A nanobody against a Drosophila EF-hand protein: edits and their predicted effects

The target is EF-hand calcium-binding domain-containing protein 2 isoform X3 from Drosophila, or possibly one domain of it. The binder is a nanobody. Every structure and every effect below is computed, resting on how a structure prediction model scores the interface; nothing is measured. Residues are numbered sequentially along each chain shown.

Target sequence: MEVGVTLNNELETQIAEAFCIFDTHGDKYIDTRNVGHVLRFLGCVPSEKEVQEVIKATESVSYSGESHLTKFVTHVSQLLMDRHYYPQNGTSLDRKAFRGL
Starting design: QVQLQESGGGLVQTGGSLRLSCKASGRLSSIKAFAWSRQAPGKQREFVASIFTSSGSSYYSGSVKGRFTVSRDNAKETVYLQMNDLKPEDSAVYYCAAGRFIVALLYGGGPAYWGRGTQVTVSS

Predicted complex (target, then binder):
């Protein structure tokens, strides 16, 4: 399913692809209760606190309880770009929300 | 099934260069990204670099950006890691990984295939 927003790179495209699987109405919104599911589908391992932080950053001002595709792609893409690698030595920074097995 | 075979590791002096190779074989149709990670003794595995198979867009950890380059040869199903200006802290076992989502290779939160690794040792 192609998305109806401008995507600047393949990372944003993969994030949008995952989001759109959970966008059951096809209107570019998902219930914020599914934000954690989108992140896990992408391969993240977020804590509940980190899921709530993404919800807070991506929730629509117009539609409470829903995250919009554009905010989600922008926020998650920037978060991943700021990290730019698999978690560093855990003694200085805790990256468990986005770490794997 | 996807198999990954790393090669090209070895002993090199500080300031030197090495090129690692990762040959992919098997059922590659679902593979959209490759990554390199490394693990030094007593340390956690850390991300080094990644590349999308279709666009060739690449990403680097801050510790290697500007010194390392990831690239891919589609015809040979091989991913390379060119490592320049090597430092003792780059010494580690380097692993190749492959999967559908690049995020899974960055954070390891989803299905991915991994190689056995190749040792890189940088002497002072």
């Amino acid at each position: 399913m192609e998305v109806g927003v401008t995507l600047n790179n393949e990372l944003e495209t993969q994030i949008a692809e995952a989001f759109c699987i959970f966008d059951t109405h096809g209107d570019k919104y998902i219930d914020t209760r599914n934000v954690g599911h989108v992140l896990r589908f992408l391969g993240c391992v977020p804590s509940e606190k980190e899921v709530q932080e993404v919800i807070k950053a991506t929730e629509s001002v117009s539609y409470s309880g829903e995250s919009h595709l554009t905010k989600f792609v922008t926020h998650v893409s920037q978060l991943l770009m700021d990290r730019h690698y698999y978690p560093q030595n855990g003694t200085s920074l805790d990256r468990k929300a986005f770490r794997g097995l | 099934q996807v198999q990954l075979q790393e090669s090209g590791g070895g002993l090199v002096q500080t300031g030197g260069s090495l090129r690692l190779s990762c040959k992919a074989s098997g059922r590659l149709s679902s593979i959209k990204a490759f990554a390199w990670s490394r693990q030094a003794p007593g340390k956690q595995r850390e991300f080094v670099a990644s590349i999308f198979t279709s666009s060739g867009s690449s990403y680097y950890s801050g510790s290697v950006k500007g010194r390392f380059t990831v690239s891919r040869d589609n015809a040979k199903e091989t991913v390379y890691l060119q490592m320049n200006d090597l430092k003792p802290e780059d010494s580690a076992v380097y692993y190749c990984a492959a999967g559908r989502f690049i995020v899974a290779l960055l954070y390891g939160g989803g299905p991915a295939y991994w190689g056995r690794g190749t040792q890189v040792t940088v002497s002072s």

How does the starting design sit? In the model, CDR2 and CDR3 cover a largely nonpolar surface. From CDR2, F52 packs on the target's E10, L11 and Q14, S54 and S55 hydrogen-bond to its E10, and Y59 packs on its M81. From CDR3, F101 packs on the target's Q14, F41 and L42, V103 on its L42 and L80, and Y107 on its L80 and R99. The backbones of R100 and I102 both hydrogen-bond to the target's Q14, R100 also forms a salt bridge with its E17, and G109 pairs backbone to backbone with its G43. Framework F47 packs on the target's H84 and Y85. This design is the first baseline.

What does Y59W/L106R do, one edit in CDR2 and one in CDR3? Predicted affinity increases, and both edits join the baseline. Y59 packed on the target's M81; W59 packs on and hydrogen-bonds to its H84. L106 only brushed Y85, whereas R106 packs on H84 and Y86, hydrogen-bonding to Y86 and to the backbone of R83. The pose also shifts. The likely gain is polar reach at this edge, though the two edits are not separated.

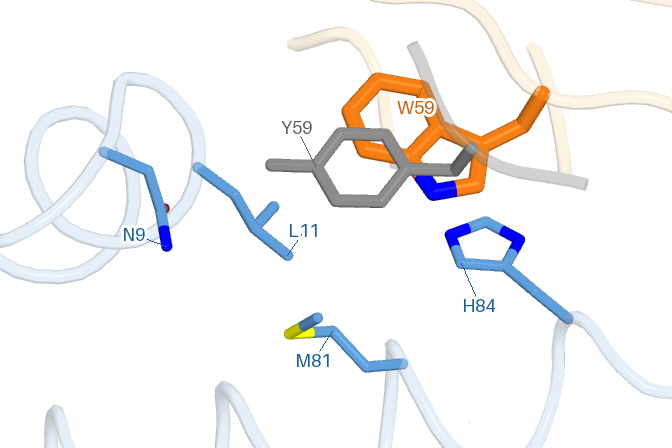
Y59W with the target's N9, L11, M81 and H84; the old side chain is gray, the new one orange and the target blue. Only one of the repeated predictions is pictured each time, with dashes for its possible hydrogen bonds; some don't hold up in repeat predictions, and the text doesn't count them.

Next, what if W59Y/R106L undoes both of those edits while CDR3 also takes I102D/G109Q? The result is far inferior by the score, and the baseline stands. The model finds no dependable placement, so there are no new contacts to read. At stake were W59's contacts with the target's H84, R106's with R83, H84 and Y86, and the backbone bonds of I102 to Q14 and G109 to G43. The blame cannot be divided among four edits.

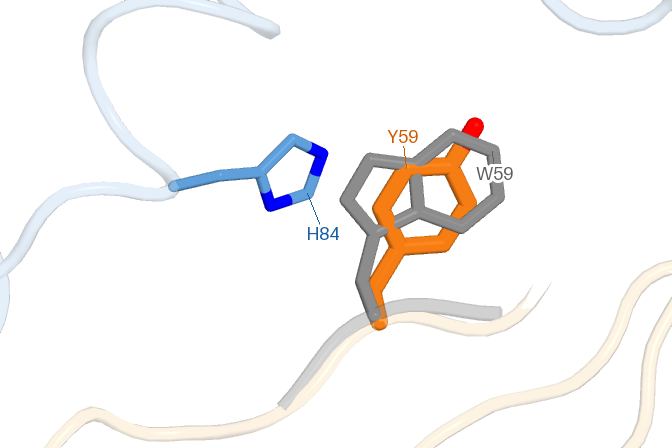
W59Y, laid onto the earlier pose, with the target's H84.

Can K32Y in CDR1, S54G in CDR2 and V103I/G109F in CDR3 help together? The modelled interaction gets much weaker, and none is kept. K32 and S54 made only marginal contact with the target's Q14 and E10. V103 packed on L42, C44 and L80, and G109 paired with the backbone of G43. The variant has no reliable pose; a bulky phenylalanine in place of glycine may be hard to fit beside G43, but that is only an inference.

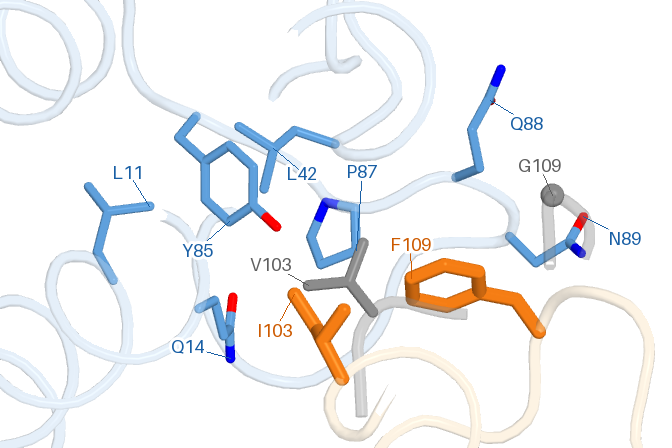
V103I and G109F with target residues including L11, Q14, L42, Y85 and Q88.

How does CDR3 tolerate F101Q/Y107I/G110H? Predicted affinity decreases sharply, so the baseline is unchanged. F101 packed on the target's Q14, F41 and L42; Y107 packed on its L80 and L101 and hydrogen-bonded to the backbone of L101; G110 lay near G43. The new complex is not placed with confidence. Two aromatic rings are lost at once, which may matter on so nonpolar a surface.

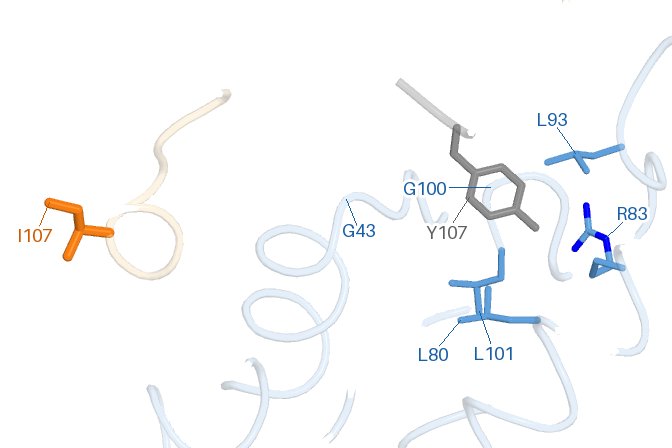
Y107I, laid onto the earlier pose, with target residues including G43, L80, R83 and L101.

What about V103I/R106I/Y107F, also in CDR3? This trio is predicted to boost binding and is carried forward. I103 keeps V103's packing on the target's L42, C44 and L80 and adds L11 and I15. I106 gives up R106's hydrogen bonds and packs on Y85. F107 trades Y107's contacts with L101 for C44 and R83, keeping L80. More nonpolar contact plausibly outweighs the lost polar bonds, though no single edit can claim the gain.

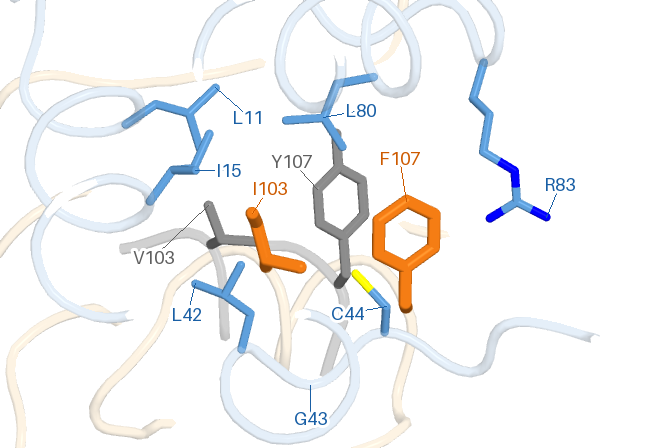
V103I and Y107F with target residues including L11, I15, L42, C44, L80 and R83.

Would F52W/S55V in CDR2 and F101L/I102E in CDR3 improve on that? The set is expected to reduce affinity greatly, and it is dropped. F52 packed on the target's E10, L11 and Q14, S55 hydrogen-bonded to E10, F101 packed on Q14, F41 and L42, and I102's backbone bonded to Q14. No trustworthy pose replaces them. Valine cannot make serine's side-chain hydrogen bond, one plausible cost among several.

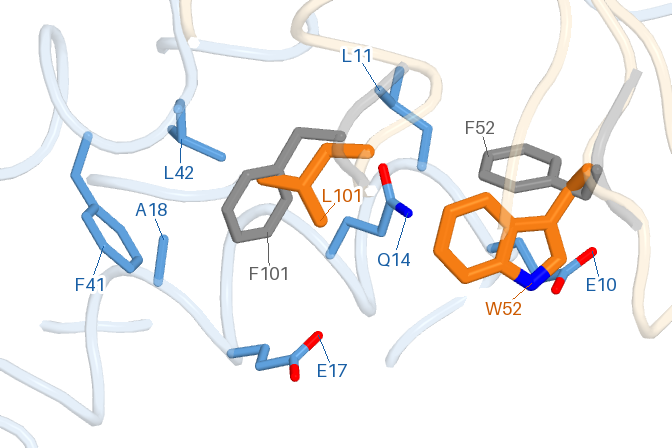
F52W and F101L, laid onto the earlier pose, with target residues including E10, L11, Q14, F41 and L42.

Does the small pair I31V in CDR1 and S58A in CDR2 matter? By the score it is level with the baseline, which stays as it was. Residue 31 has no steady target contact either way. S58 hydrogen-bonded to the target's Q88 and paired with its backbone; A58 keeps the backbone pairing and packs on Q88. That surviving pairing may explain why so little changes.

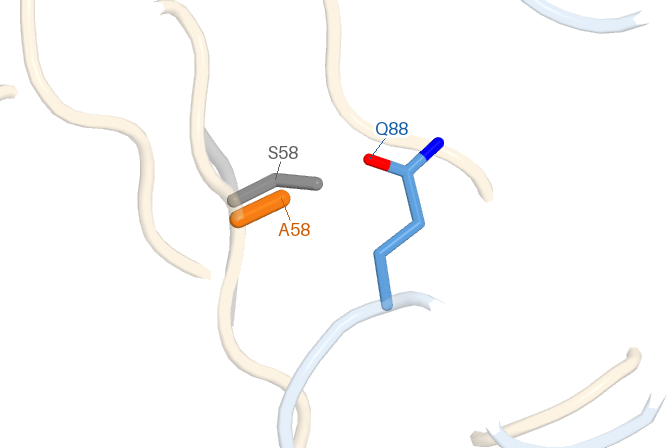
S58A with the target's Q88.

What if I31V/S58A returns with F34Y in CDR1 and G108M in CDR3? Now the design is superior by the score, and all four edits are carried forward. Since I31V/S58A alone changed nothing, the gain depends on adding F34Y, G108M or both. Yet neither Y34 nor M108 has a steady target contact, and G109 even loses its pairing with the target's G43. S55's backbone regains a bond to E10, and W59 packs on L80, but the contacts do not really explain the result.

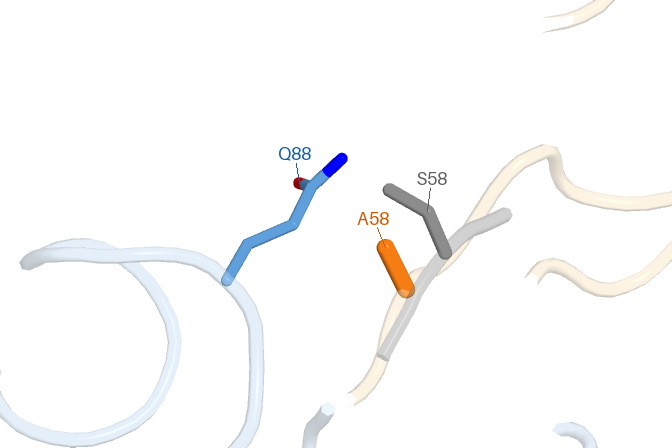
S58A, as part of the four-edit set, with the target's Q88.

How do S55R/S57G in CDR2 and I103W in CDR3 fare? Binding is predicted to diminish greatly, and the baseline holds. S55 hydrogen-bonded to the target's E10, S57 touched nothing steadily, and I103 packed on L11, I15, L42 and C44. The model cannot settle the variant. Arginine's charge should suit acidic E10, so the bulk of W103 is a likelier problem, though unproven.

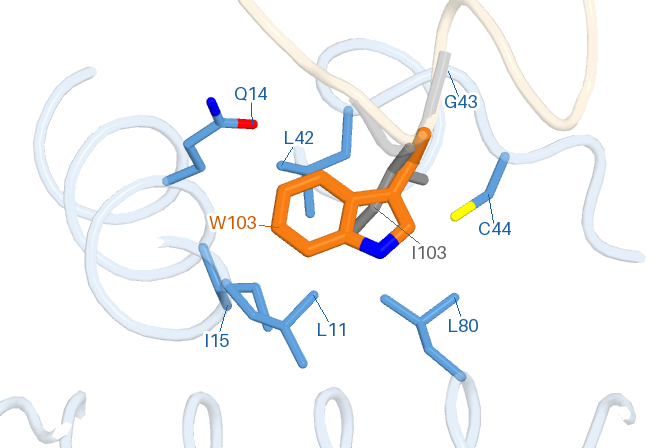
I103W with target residues including L11, I15, L42, C44 and L80.

Could S54Y/S57T in CDR2 work with F101R in CDR3? Predicted affinity falls steeply, and nothing is kept. Position 54 still only grazes the target's E10, and position 57 still has no steady contact. F101 packed on Q14, A18, F41 and L42; R101 keeps only F41 and L42, adding a hydrogen bond to the backbone of F41. The pose shifts, and I103 loses C44. A charged side chain probably suits this nonpolar patch poorly.

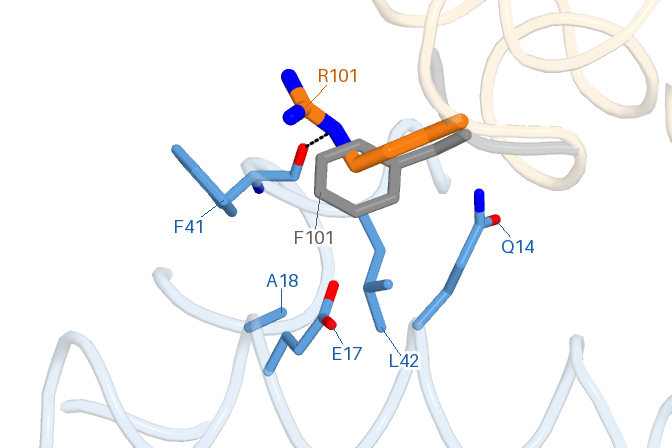
F101R with the target's Q14, E17, A18, F41 and L42.

What follows from F52A/S54N/S57Y in CDR2 plus F107H in CDR3? The modelled interaction becomes far weaker, leaving the baseline in place. F52 packed on the target's E10, L11 and Q14, and F107 on its C44, L80, R83 and Y85; S54 and S57 contributed little. No firm pose emerges. Alanine is much smaller than phenylalanine, so lost packing is a reasonable suspicion.

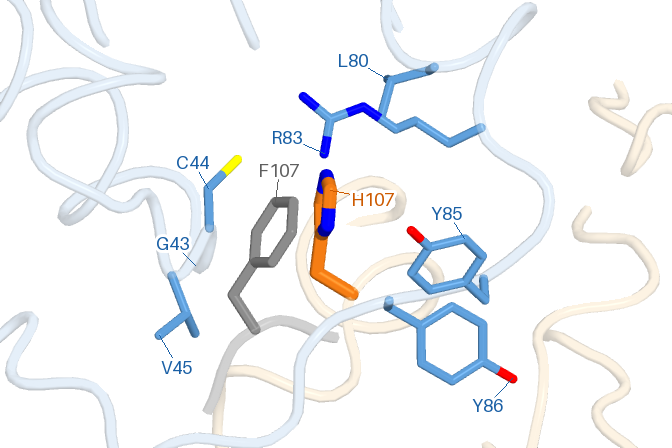
F107H with target residues including C44, L80, R83 and Y85.

Does F52V/S54W/A58L in CDR2 with I102P in CDR3 do better? It is far inferior by the score and is set aside. F52's packing on the target's E10, L11 and Q14, A58's backbone pairing with Q88 and I102's backbone bond to Q14 have no confident replacement. Proline lacks the backbone N–H of other residues, which may disturb this stretch, but the other edits could contribute.

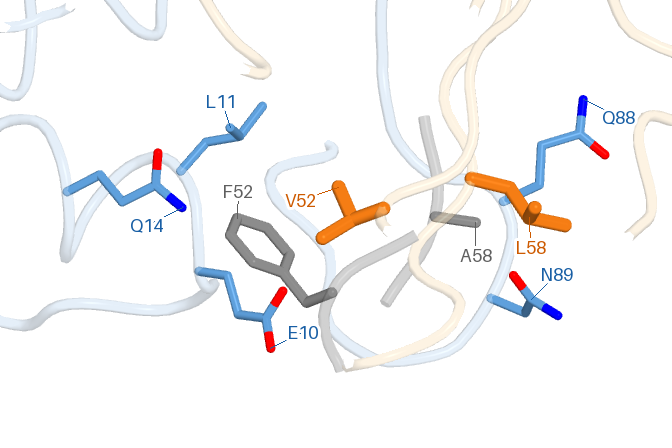
F52V and A58L with the target's E10, L11, Q14, Q88 and N89.

What do F52L/S57I in CDR2 and I106V/G110L in CDR3 bring? Affinity is expected to drop greatly, and the baseline remains. L52 keeps the target's E10 but loses L11 and Q14. V106 leaves L80 and Y85 for L7. I57 gains V5, and L110 gains V45 and a backbone pairing with G43. As the pose shifts, the backbone bonds of S55 to E10 and R100 to Q14 disappear. The new contacts apparently do not repay those losses.

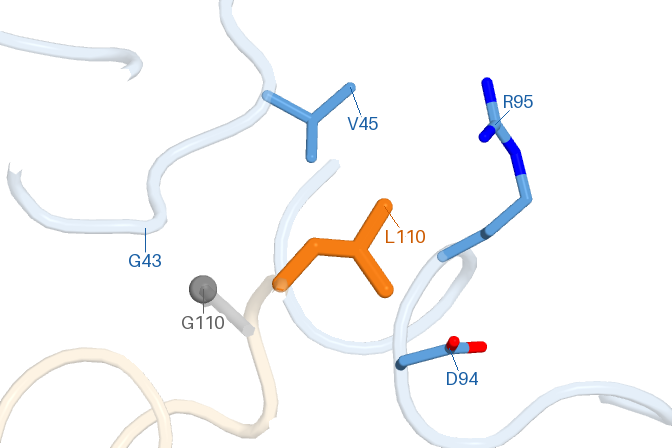
G110L, with the old binder laid onto the new pose, and the target's G43, V45, D94 and R95.

Can CDR3 accept F101M/I102L/F107D? Predicted binding weakens severely, so these edits go no further. F101 packed on the target's Q14, A18, F41 and L42, I102's backbone bonded to Q14, and F107 packed on C44, L80, R83 and Y85. The prediction offers no secure arrangement in their place. A charged aspartate is a poor match for nonpolar L80, a likely but not isolated fault.

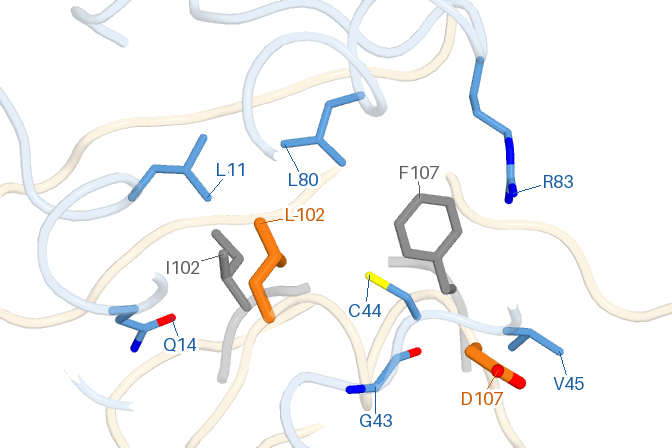
I102L and F107D, laid onto the earlier pose, with target residues including L11, Q14, C44, L80 and R83.

What happens with K32E in CDR1, S57R in CDR2 and I103S/F107I in CDR3? The score places this set far below the baseline, which is retained. K32 and S57 made little or no contact, but I103 packed on the target's L11, I15, L42 and C44, and F107 on its C44, L80, R83 and Y85. The variant's pose is too uncertain to interpret. Small, polar serine probably fills I103's nonpolar site badly.

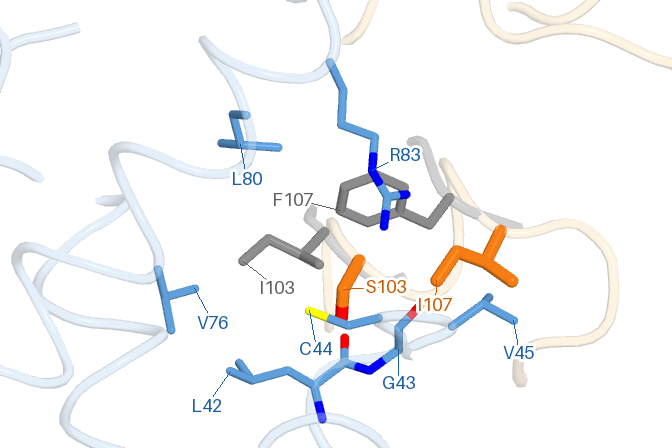
I103S and F107I, laid onto the earlier pose, with target residues including L42, C44, V76, L80 and R83.

And F52D/S55A/S57I in CDR2 with F101Y in CDR3? Predicted affinity decreases greatly, and the baseline is kept. D52 retains only the target's E10, A55 loses both hydrogen bonds to E10, and I57 merely skims N9 and Q88 to G90. Y101 holds Q14 and F41 but loses A18 and L42. I102 gains packing on E10, L11 and Q14, evidently not enough. Placing acidic D52 against acidic E10 is probably unfavorable.

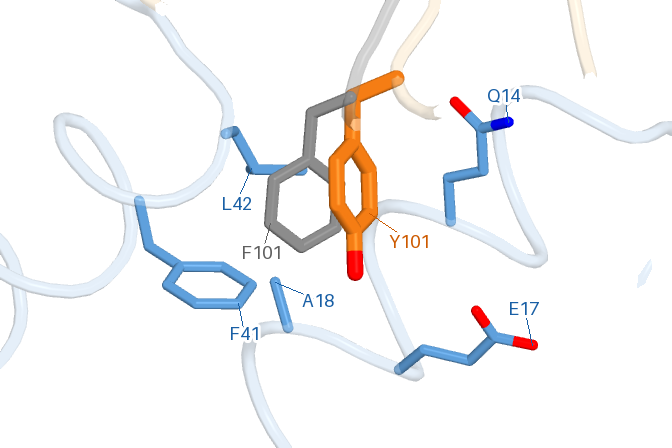
F101Y with the target's Q14, E17, A18, F41 and L42.

Which design is best overall? It is the one that combines Y59W, V103I, L106I, Y107F, I31V, F34Y, S58A and G108M, and its predicted affinity is far above the start's.

Final design: QVQLQESGGGLVQTGGSLRLSCKASGRLSSVKAYAWSRQAPGKQREFVASIFTSSGSAWYSGSVKGRFTVSRDNAKETVYLQMNDLKPEDSAVYYCAAGRFIIALIFMGGPAYWGRGTQVTVSS

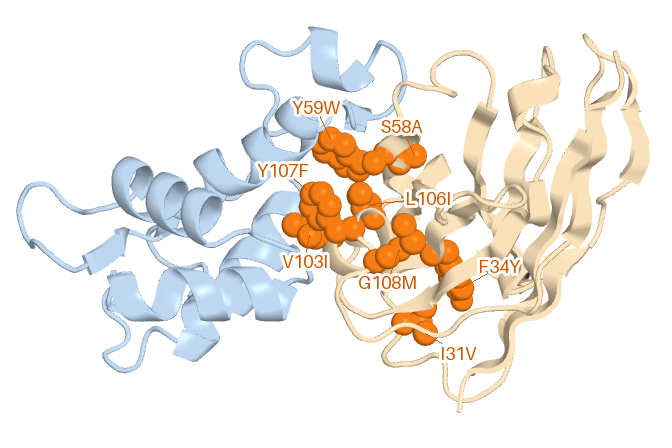
The whole final complex, target pale blue and binder pale orange, with side chains that differ from the start as orange spheres.

What, then, does this target want from a binder? The predictions favor aromatic side chains at 52, 59, 101 and 107. F52 covers the target's E10, L11 and Q14; F101 covers Q14, A18, F41 and L42; W59 spans L11 and L80 to P87; and F107 meets C44, L80, R83 and Y85. Aromaticity alone is not enough, since F52W and F101Y both sat in sets that fell sharply. Isoleucine suits 103, among L11, I15, L42 and C44, and also 106, beside L80 and Y85, although arginine at 106 served an earlier baseline.

Serine at 55 is worth keeping for its hydrogen bonds to E10, and I102 for its backbone bond to Q14: every set that changed either one scored far worse. Position 58 accepts alanine, which preserves the backbone pairing with Q88. The predictions advise against charged or small polar side chains in the nonpolar contacts, and against replacing G109 or G110. These cautions stay provisional, because every losing edit was tried alongside others.